An exposed leucine, lying among lysines on a surface helix, is the most distinctive residue of this site on carbonic anhydrase. All structures and outcomes described here are computed predictions, and none has been measured.

The target's sequence is MSLIEHAIAASRKSAAHHDPSLANKPAPKVAILTCMDPRVNQLLEWLDIKPADADVIRNVGTAATDDVVRSLMFSIHVLGVRELMIVGHTGCGMEIFSEEDFEKHLHKQTGTWAISPDKFHCYTDVNLQTQKQVLKLKSHPWIPSNVVIRGFVFDLATGELREVTPKDGK

The starting minibinder's sequence is SEARRRVYEELLREGLSEDAARRQARILMGEEPESSIMLEYSAEELAEFLREVSPYSEEFIRRVVDIVMEAR

A model of the two together, with the target as the first chain:
């Protein structure tokens, strides 16, 4: 039985107990960019942030791509969010490829090339990658200077959240 | 610094607000601890960073990169 078919059946059961107040207007207090890795699915729980208090944006490698920026513009300018957390994690899959190697891997797996996407945002050091994303967002002309943007690395082995810094060690 | 002022002026001419231009100029120059990683960027890496921030023209990117790299 496919997981999709299981999910459809489970949805019918869940709908019977649904709280209709969830349809009320969203009021997030923070926007979080993080990785799509399922091992960080509980991030809000670990940070004691209520699900309704966060806009959570996820992709592989925690990259502030154009679409992430598009989503953050809604969080900031429509929903009034003024705090952004950029959360990388240890052991991310994008650490194992260069851009060239990832494209070659895709060709090997599929037998073909594609024109788009042409950037995969591979990286070798999650601290530097997270700092880069923070700096990219701080540089964006549509992000007001009163928006707080801070970067972190979550350690999958220990559960520790460390703020990235340019100096020795964090 | 003189280079930071030149970058700031280029960003203002490009249409950024004073706040955005000041902030971006400081980041590009790597003159503060939190942006010091920018000092390690090659000219090509700096140009790529600028391409990712906004749809700047390649001519504009080249001018800004030249100012930053000349100051190092």
């Amino acid at each position: 039985m496919s997981l999709i078919e299981h999910a459809i059946a489970a949805s019918r059961k869940s709908a019977a107990h649904h709280d209709p107040s969830l349809a009320n207007k969203p009021a997030p207090k923070v926007a979080i960019l993080t990785c799509m890795d399922p091992r960080v699915n509980q991030l809000l729980e670990w940070l004691d942030i209520k699900p309704a208090d966060a806009d959570v944006i996820r992709n592989v490698g925690t990259a502030a791509t154009d679409d992430v920026v598009r989503s953050l513009m809604f969080s900031i300018h429509v929903l009034g969010v003024r705090e952004l957390m950029i959360v990388g994690h240890t052991g991310c899959g994008m650490e194992i490829f260069s851009e060239e190697d990832f494209e070659k891997h895709l060709h090997k797996q599929t037998g073909t090339w594609a024109i788009s996407p042409d950037k995969f945002h591979c990286y070798t050091d999650v601290n530097l990658q997270t700092q880069k994303q923070v700096l990219k967002l701080k540089s964006h002309p549509w992000i007001p200077s009163n928006v707080v943007i801070r970067g972190f690395v979550f350690d999958l082995a220990t559960g520790e959240l460390r703020e990235v810094t340019p100096k020795d060690g964090k | 610094s003189e280079a930071r002022r030149r970058v700031y002026e280029e960003l203002l001419r490009e249409g950024l607000s004073e706040d955005a231009a000041r902030r971006q100029a400081r980041i590009l120059m790597g003159e503060e601890p939190e942006s010091s990683i920018m000092l390690e960027y090659s000219a090509e890496e700096l140009a790529e960073f600028l391409r990712e921030v906004s749809p700047y023209s390649e001519e504009f990117i080249r001018r800004v990169v030249d100012i930053v790299m000349e100051a190092r």

The binder has 72 residues, so any higher residue number belongs to the target. The starting design, which lies across the target's Leu135, Lys138 and Ser139, is the first running best.

Is E34Y an upgrade? Yes, it is a predicted upgrade. Glu34, in the binder's third helix, forms a salt bridge with Lys138. Tyrosine instead lies against Val134, Leu135, Arg150 and Val164, and hydrogen-bonds to Glu163 and the backbone of Gly151. A ring with a polar tip probably suits this partly hydrophobic patch. E34Y is carried forward.

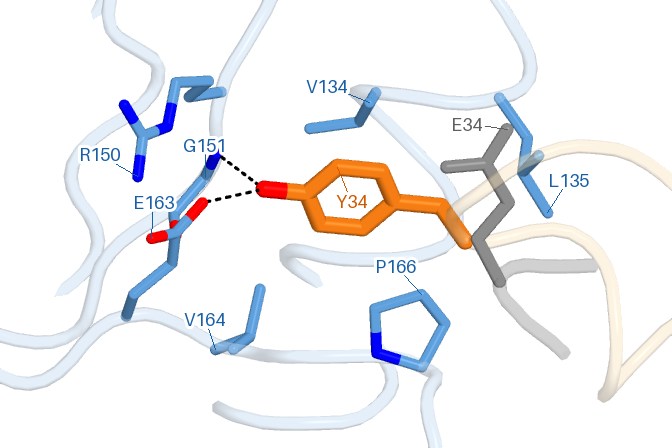
E34Y is shown with the old side chain gray, the new one orange, and target residues including Val134, Leu135 and Gly151 blue. Only one of the repeated predictions is pictured each time, with dashes for its possible hydrogen bonds; a bond that most other predictions lack is treated as absent in the text.

Might the I27L design be expected to bind more poorly? Yes, poorer binding is expected. Ile27, in the second helix, rests against Lys138 and Ser139. The leucine version cannot be placed reliably, so contacts offer no explanation, and the running best stands.

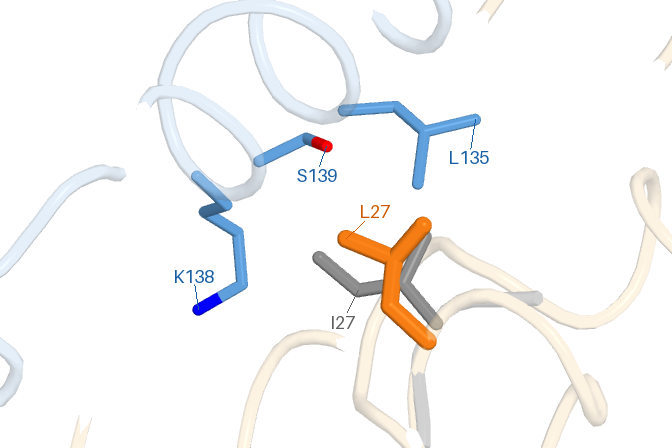
I27L is shown with the target's Leu135, Lys138 and Ser139.

Do R23K, Q24L and I37L together reduce binding? No, they are predicted to increase it. In the second helix, Lys23 keeps arginine's hydrogen bonds to the backbone of Lys138, His140 and Ile143, though not Pro144. Leu24 touches Ser139, where glutamine makes a hydrogen bond. In the third helix, Leu37 retains Leu128, Lys132 and Leu135 but leaves Gln131. The binder's Leu16 and Ala20 also settle against Pro141. Added nonpolar contact may explain the gain, but no single edit can be credited. All three are carried forward.

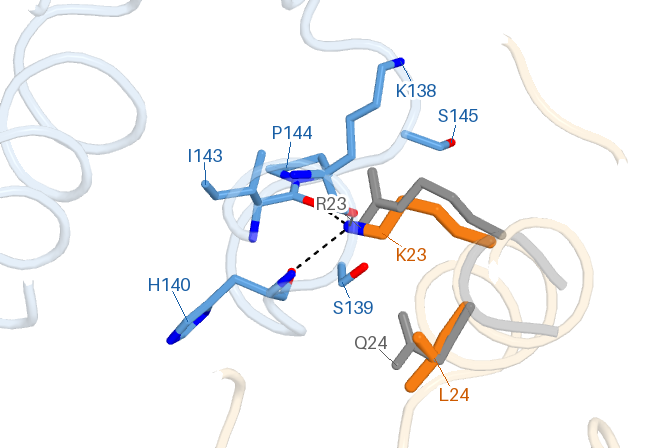
R23K and Q24L are shown with the target's Lys138, Ser139, His140 and Ile143.

Does E32D loosen the binder's hold on the target? No, the modelled hold is about the same. Glu32 sits in a loop without a lasting partner, whereas aspartate forms a salt bridge with Lys138. Exposed ion pairs often add little, and Tyr34 and Phe49 each give up some contact. The edit is not kept.

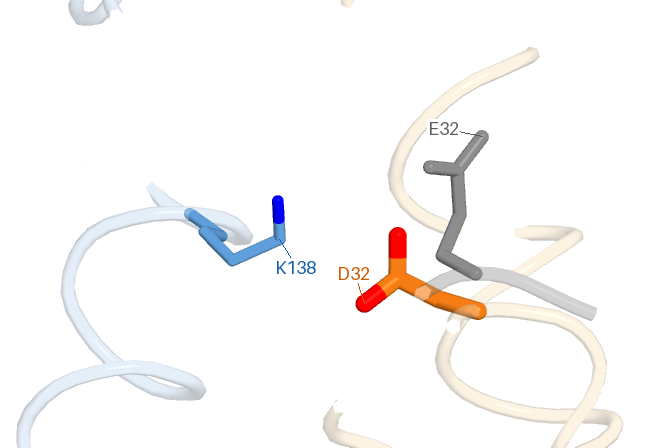
E32D is shown with the target's Lys138.

Is the design with I27L and P55Q worse at binding than the running best? Yes, it is predicted to be worse. Leu27 meets Lys138 and Ser139 just as isoleucine does, and loop position 55 has no stable target contact before or after. The contacts do not explain the decline, and both edits are dropped.

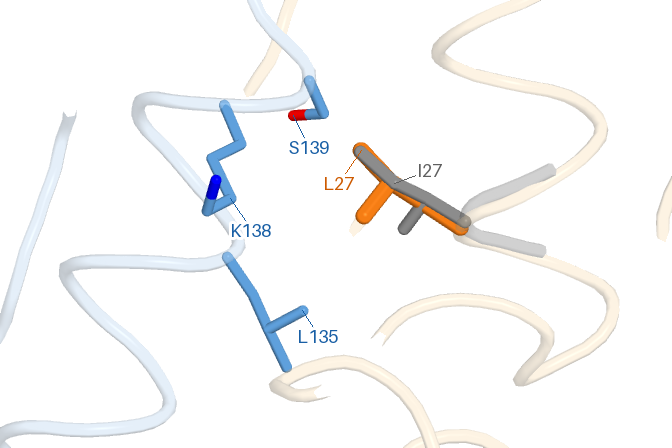
I27L is shown beside the target's Leu135, Lys138 and Ser139.

Should I27L alone, on the present running best, be considered a gain-of-binding edit? No, it loses predicted binding. Position 27 keeps its partners, but Tyr34 parts from Val164 and Ser54 from Pro141. Leucine branches farther from the backbone than isoleucine, which may shift how this particular binder sits. The running best is unchanged.

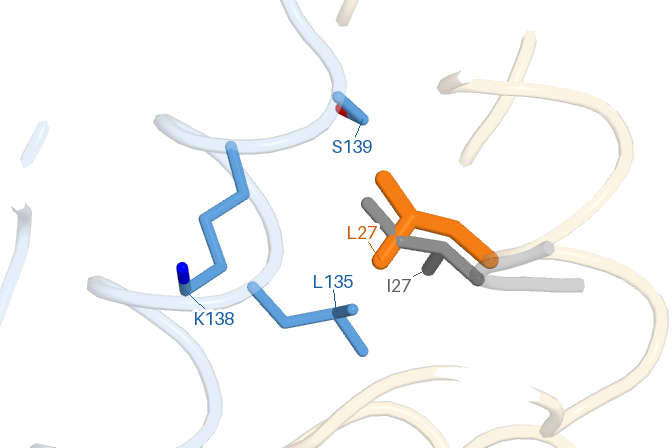
I27L appears with Leu135, Lys138 and Ser139 of the target.

Is A20K an upgrade? No, it is a predicted downgrade. Ala20, in the second helix, touches Pro141. Lysine keeps that contact and reaches the backbone of Lys138, His140 and Ile143, which Lys23 already engages. Lys23 loses its bond to Lys138 and sits near that residue's positive charge, while Asp19 loses its bond to the backbone of Ser145. The binder's lysines appear to compete for one site, and Ala20 stays.

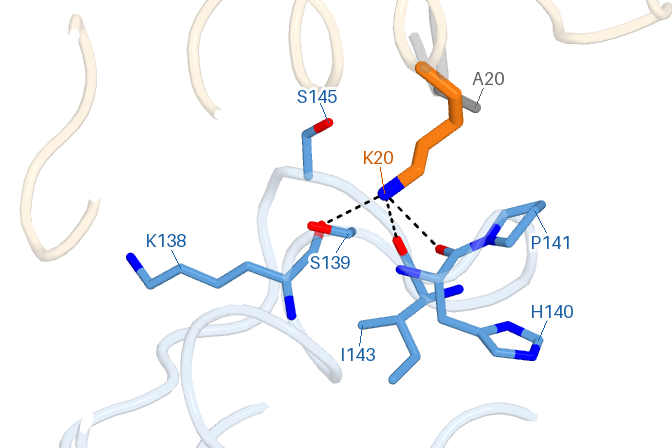
A20K is shown with the target's Lys138, His140, Pro141 and Ile143.

Might the design with E48F, V53W and Y56M bind more poorly? Yes, weaker binding is expected. In the fourth helix, Val53 touches Ser139, while tryptophan spreads over the target's Val69, Lys136, Ser139, His140 and Pro141 and adds hydrogen bonds. However, position 48 in the same helix loses its faint contact with Lys119, loop position 56 no longer grazes Pro141, and Leu16, Tyr34 and Phe49 all shed contacts. These losses may outweigh the new contacts, though the edits cannot be separated. None is kept.

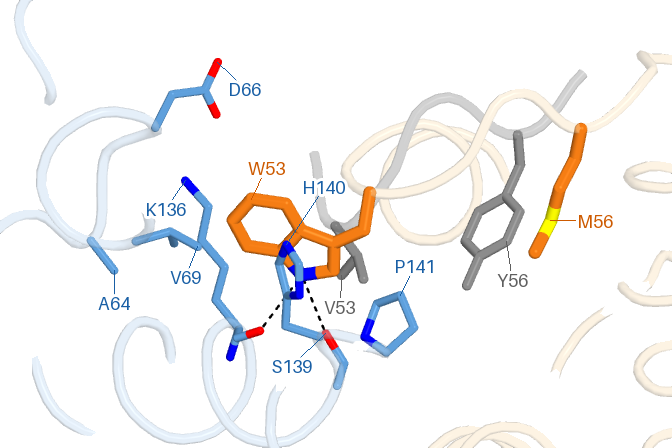
V53W and Y56M are shown with the target's Val69, Lys136, Ser139, His140 and Pro141.

Do I27L and M29A together reduce binding? No, predicted binding increases. Leu27 still lies against Lys138 and Ser139, and position 29, also in the second helix, has no regular target partner as either residue. Leu37 trades Leu128 for Gln131, and Tyr34 loses its bond to Gly151 and its packing with Val164, which hardly explains a gain. Since I27L alone fares worse on the same background, M29A makes the difference in this pairing, perhaps by letting the helix settle differently. Both edits are carried forward.

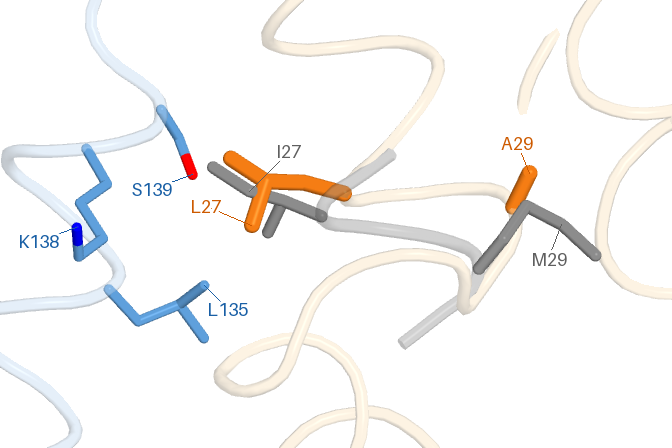
I27L and M29A are shown with the target's Leu135, Lys138 and Ser139.

Should D19Q with F49L and V53N be considered a gain-of-binding design? No, it shows a large predicted loss. Asp19, in the second helix, hydrogen-bonds to Ser145, which glutamine only brushes. In the fourth helix, position 49 exchanges Leu135 for Lys136, and Asn53 replaces valine's packing against Ser139 with hydrogen bonds to Ser139 and the backbone of Lys136. Leu16 and Ala20 also leave Pro141. The new polar bonds probably cannot repay these combined losses, and the edits are dropped.

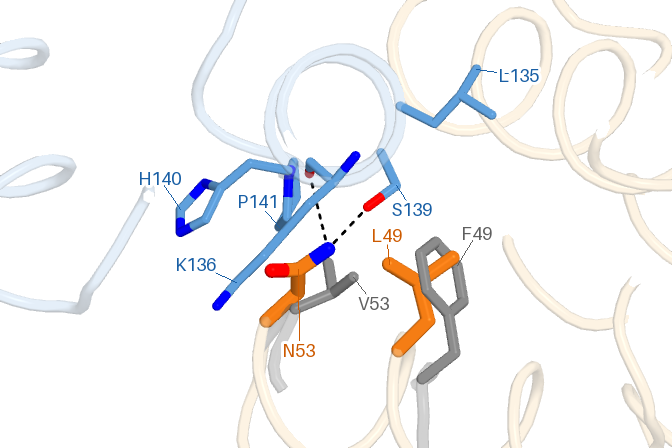
V53N and F49L are shown with the target's Leu135, Lys136, Ser139 and His140.

Is L24I an upgrade? No, the prediction is more of a sidegrade. Isoleucine keeps leucine's contact with Ser139 and adds Pro141, while the salt bridge between Glu48 and Lys119 disappears. Either medium-sized hydrophobic side chain seems to fit here, and Leu24 stays.

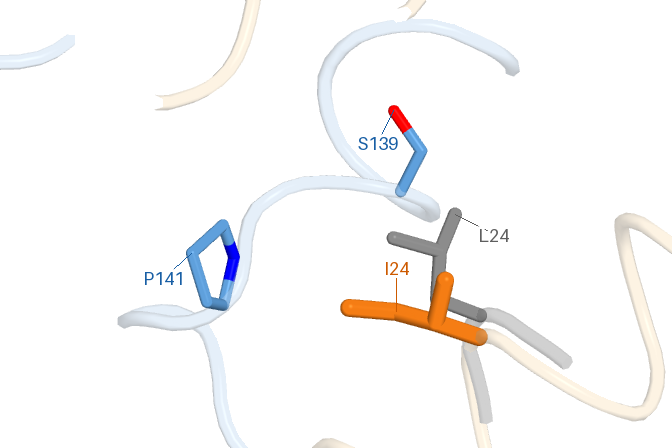
L24I is shown with the target's Ser139 and Pro141.

Might the L37Q design bind more poorly? Yes, far poorer binding is expected. Leu37 nestles against Gln131, Leu135 and Pro166, whereas glutamine offers only a hydrogen bond to Gln131. Despite contacts gained elsewhere, uncovering the target's nonpolar leucine and proline is probably costly. Leu37 stays.

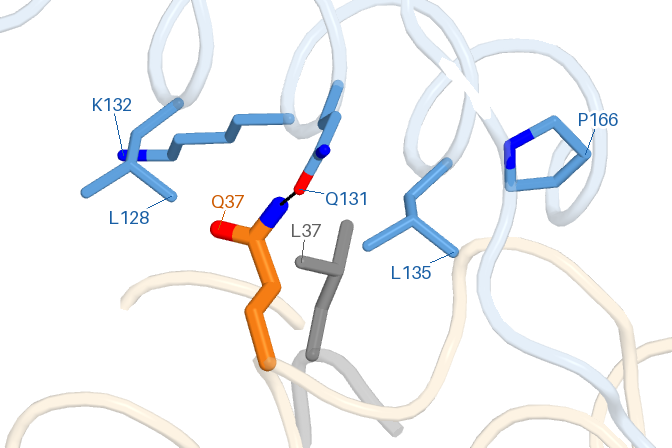
L37Q is shown with the target's Gln131, Leu135 and Pro166.

Do L27I, L37R and E48Q together reduce binding? Yes, they sharply reduce predicted binding. Ile27 adds contact with Leu135, but Arg37 abandons leucine's partners for Leu128, and neutral Gln48 cannot keep the salt bridge with Lys119. The result agrees with a need for nonpolar character at position 37, although the other edits may share the blame. None is kept.

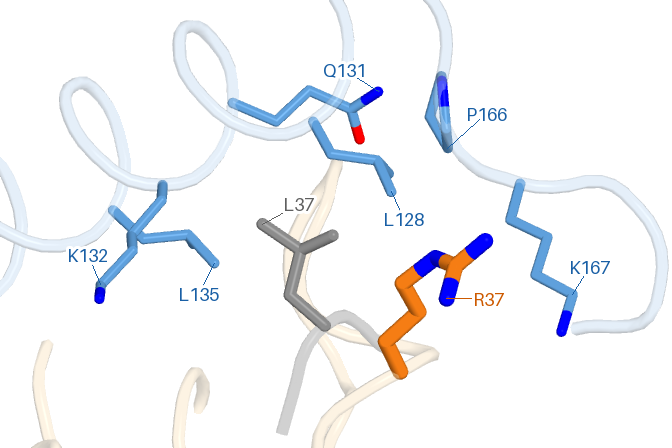
L37R is shown with the target's Leu128, Gln131, Leu135 and Pro166.

Does E52L weaken the binder's hold on the target? Yes, the modelled hold is greatly reduced. Glu52, in the fourth helix, only skims Lys119 and Lys136. Leucine stays marginally near Lys136, and neighbouring Glu48 loses its salt bridge. Because charges attract at a distance, an acid facing these lysines may matter more than its sparse contacts suggest. Glu52 stays.

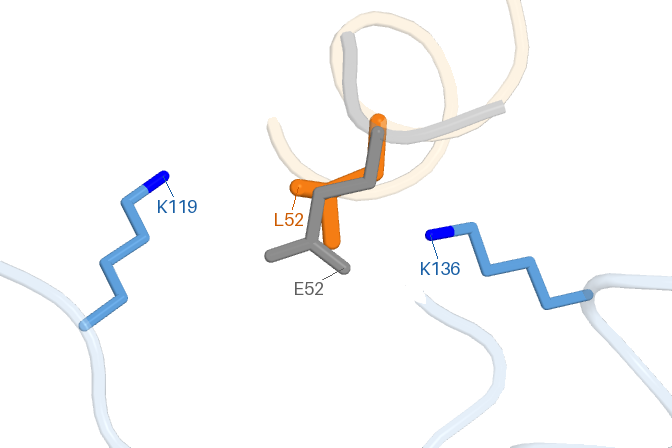
E52L is shown with the target's Lys119 and Lys136.

Is the design with P33W, Y34F and E48D worse at binding than the running best? Yes, it is predicted to be far worse. In the third helix, Trp33 leans on Thr165 and Pro166, where proline scarcely reaches Pro166. Phe34, lacking the hydroxyl, loses tyrosine's hydrogen bond to the backbone of Val164 and its contacts with Gln131, Val134 and Pro166. The shorter Asp48 no longer pairs with Lys119. The losses at either position could be responsible, and all the edits are dropped.

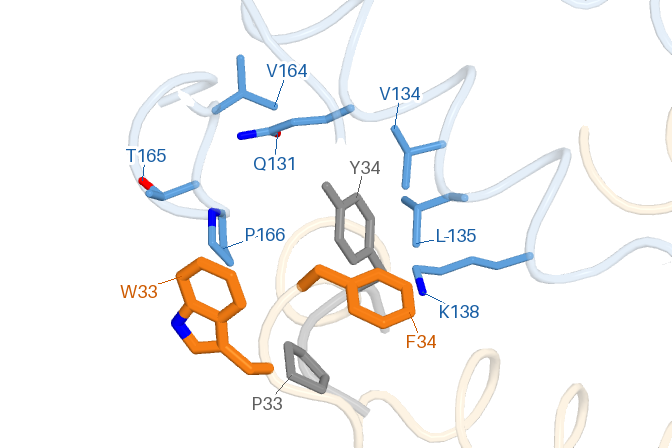
Y34F and P33W are shown with the target's Leu135, Val164, Thr165 and Pro166.

Should K23E be considered a gain-of-binding edit? No, predicted binding falls steeply. Lys23 donates hydrogen bonds to the backbone of Lys138, His140 and Ile143, while glutamate retains only a contact with Ser145. Carbonyl oxygens at the end of a helix welcome a positive donor, and they probably repel a carboxylate. Lys23 stays.

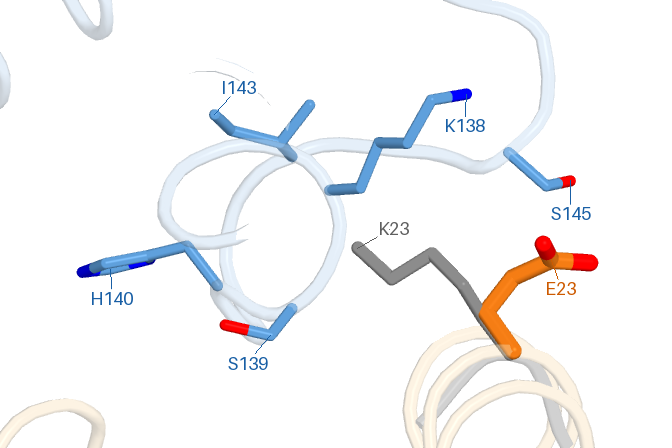
K23E is shown with the target's Lys138, His140, Ile143 and Ser145.

Is the combination of L24W, L39E and V53Q an upgrade? No, it is a large predicted downgrade. Trp24 touches only Ser139, as leucine does, and position 39 in the third helix has no settled target contact either way. Gln53 hydrogen-bonds to Ser139 but loses valine's packing there and its backbone bond to His140. Glu48 also loses its salt bridge. Polarity at position 53 or disturbed packing within the binder could contribute, and no edit is kept.

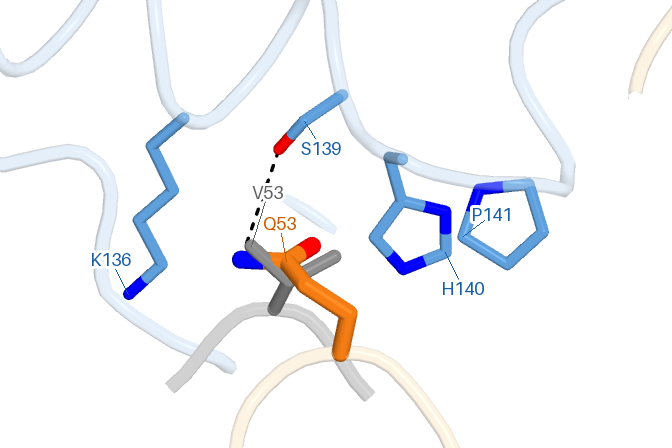
V53Q is shown with the target's Lys136, Ser139, His140 and Pro141.

Might the design with V7I and K23R bind more poorly? Yes, poorer binding is expected. Position 7, in the first helix, remains without a target partner. Arg23 bonds to the same backbone groups as lysine but leans on Ile143 in place of Lys138, while Ala20 leaves Pro141 and Glu48 loses its salt bridge. The bulkier arginine may fit less neatly, though an effect of V7I cannot be excluded. Neither edit is kept.

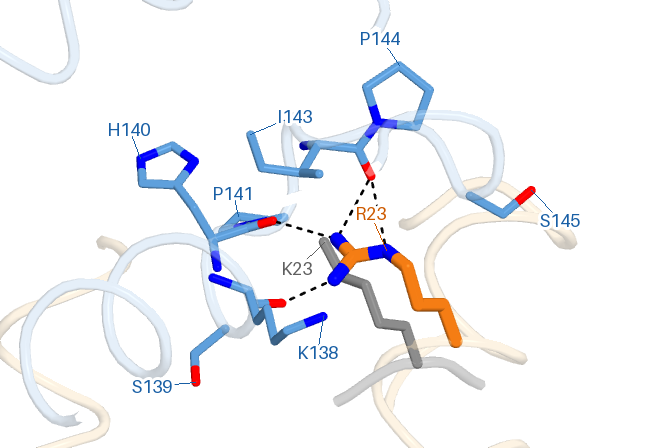
K23R is shown with the target's Lys138, His140, Ile143 and Ser145.

The best design overall carries R23K, Q24L, I27L, M29A, E34Y and I37L. It is predicted to bind far better than the start, and its interface is modelled with confidence.

Its sequence is SEARRRVYEELLREGLSEDAARKLARLLAGEEPYSSLMLEYSAEELAEFLREVSPYSEEFIRRVVDIVMEAR

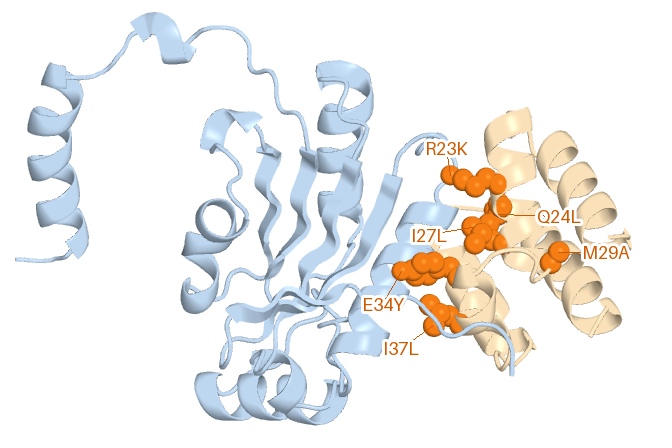
The final complex is shown with the target pale blue, the binder pale orange, and side chains that differ from the start as orange spheres.

Against this target, the predictions favor a positive hydrogen-bond donor at binder position 23, probably best supplied by lysine, facing the backbone of Lys138, His140 and Ile143. They favor tyrosine at 34 and leucine at 37 to cover the patch around Leu135, and glutamate at 52, probably also at 48, near the target's lysines. Medium-sized hydrophobic residues at 24 and 27 suit the surface around Ser139, although leucine at 27 is favored only alongside Ala29. Asp19, Phe49 and Val53 seem worth keeping, on the weaker evidence of combined edits.

The predictions disfavor an acid at 23, a competing lysine at 20, a polar side chain at 37, and removal of the negative charge at 52. They also suggest that new contacts are of little value when established ones are displaced and nothing better suited to the surface takes their place.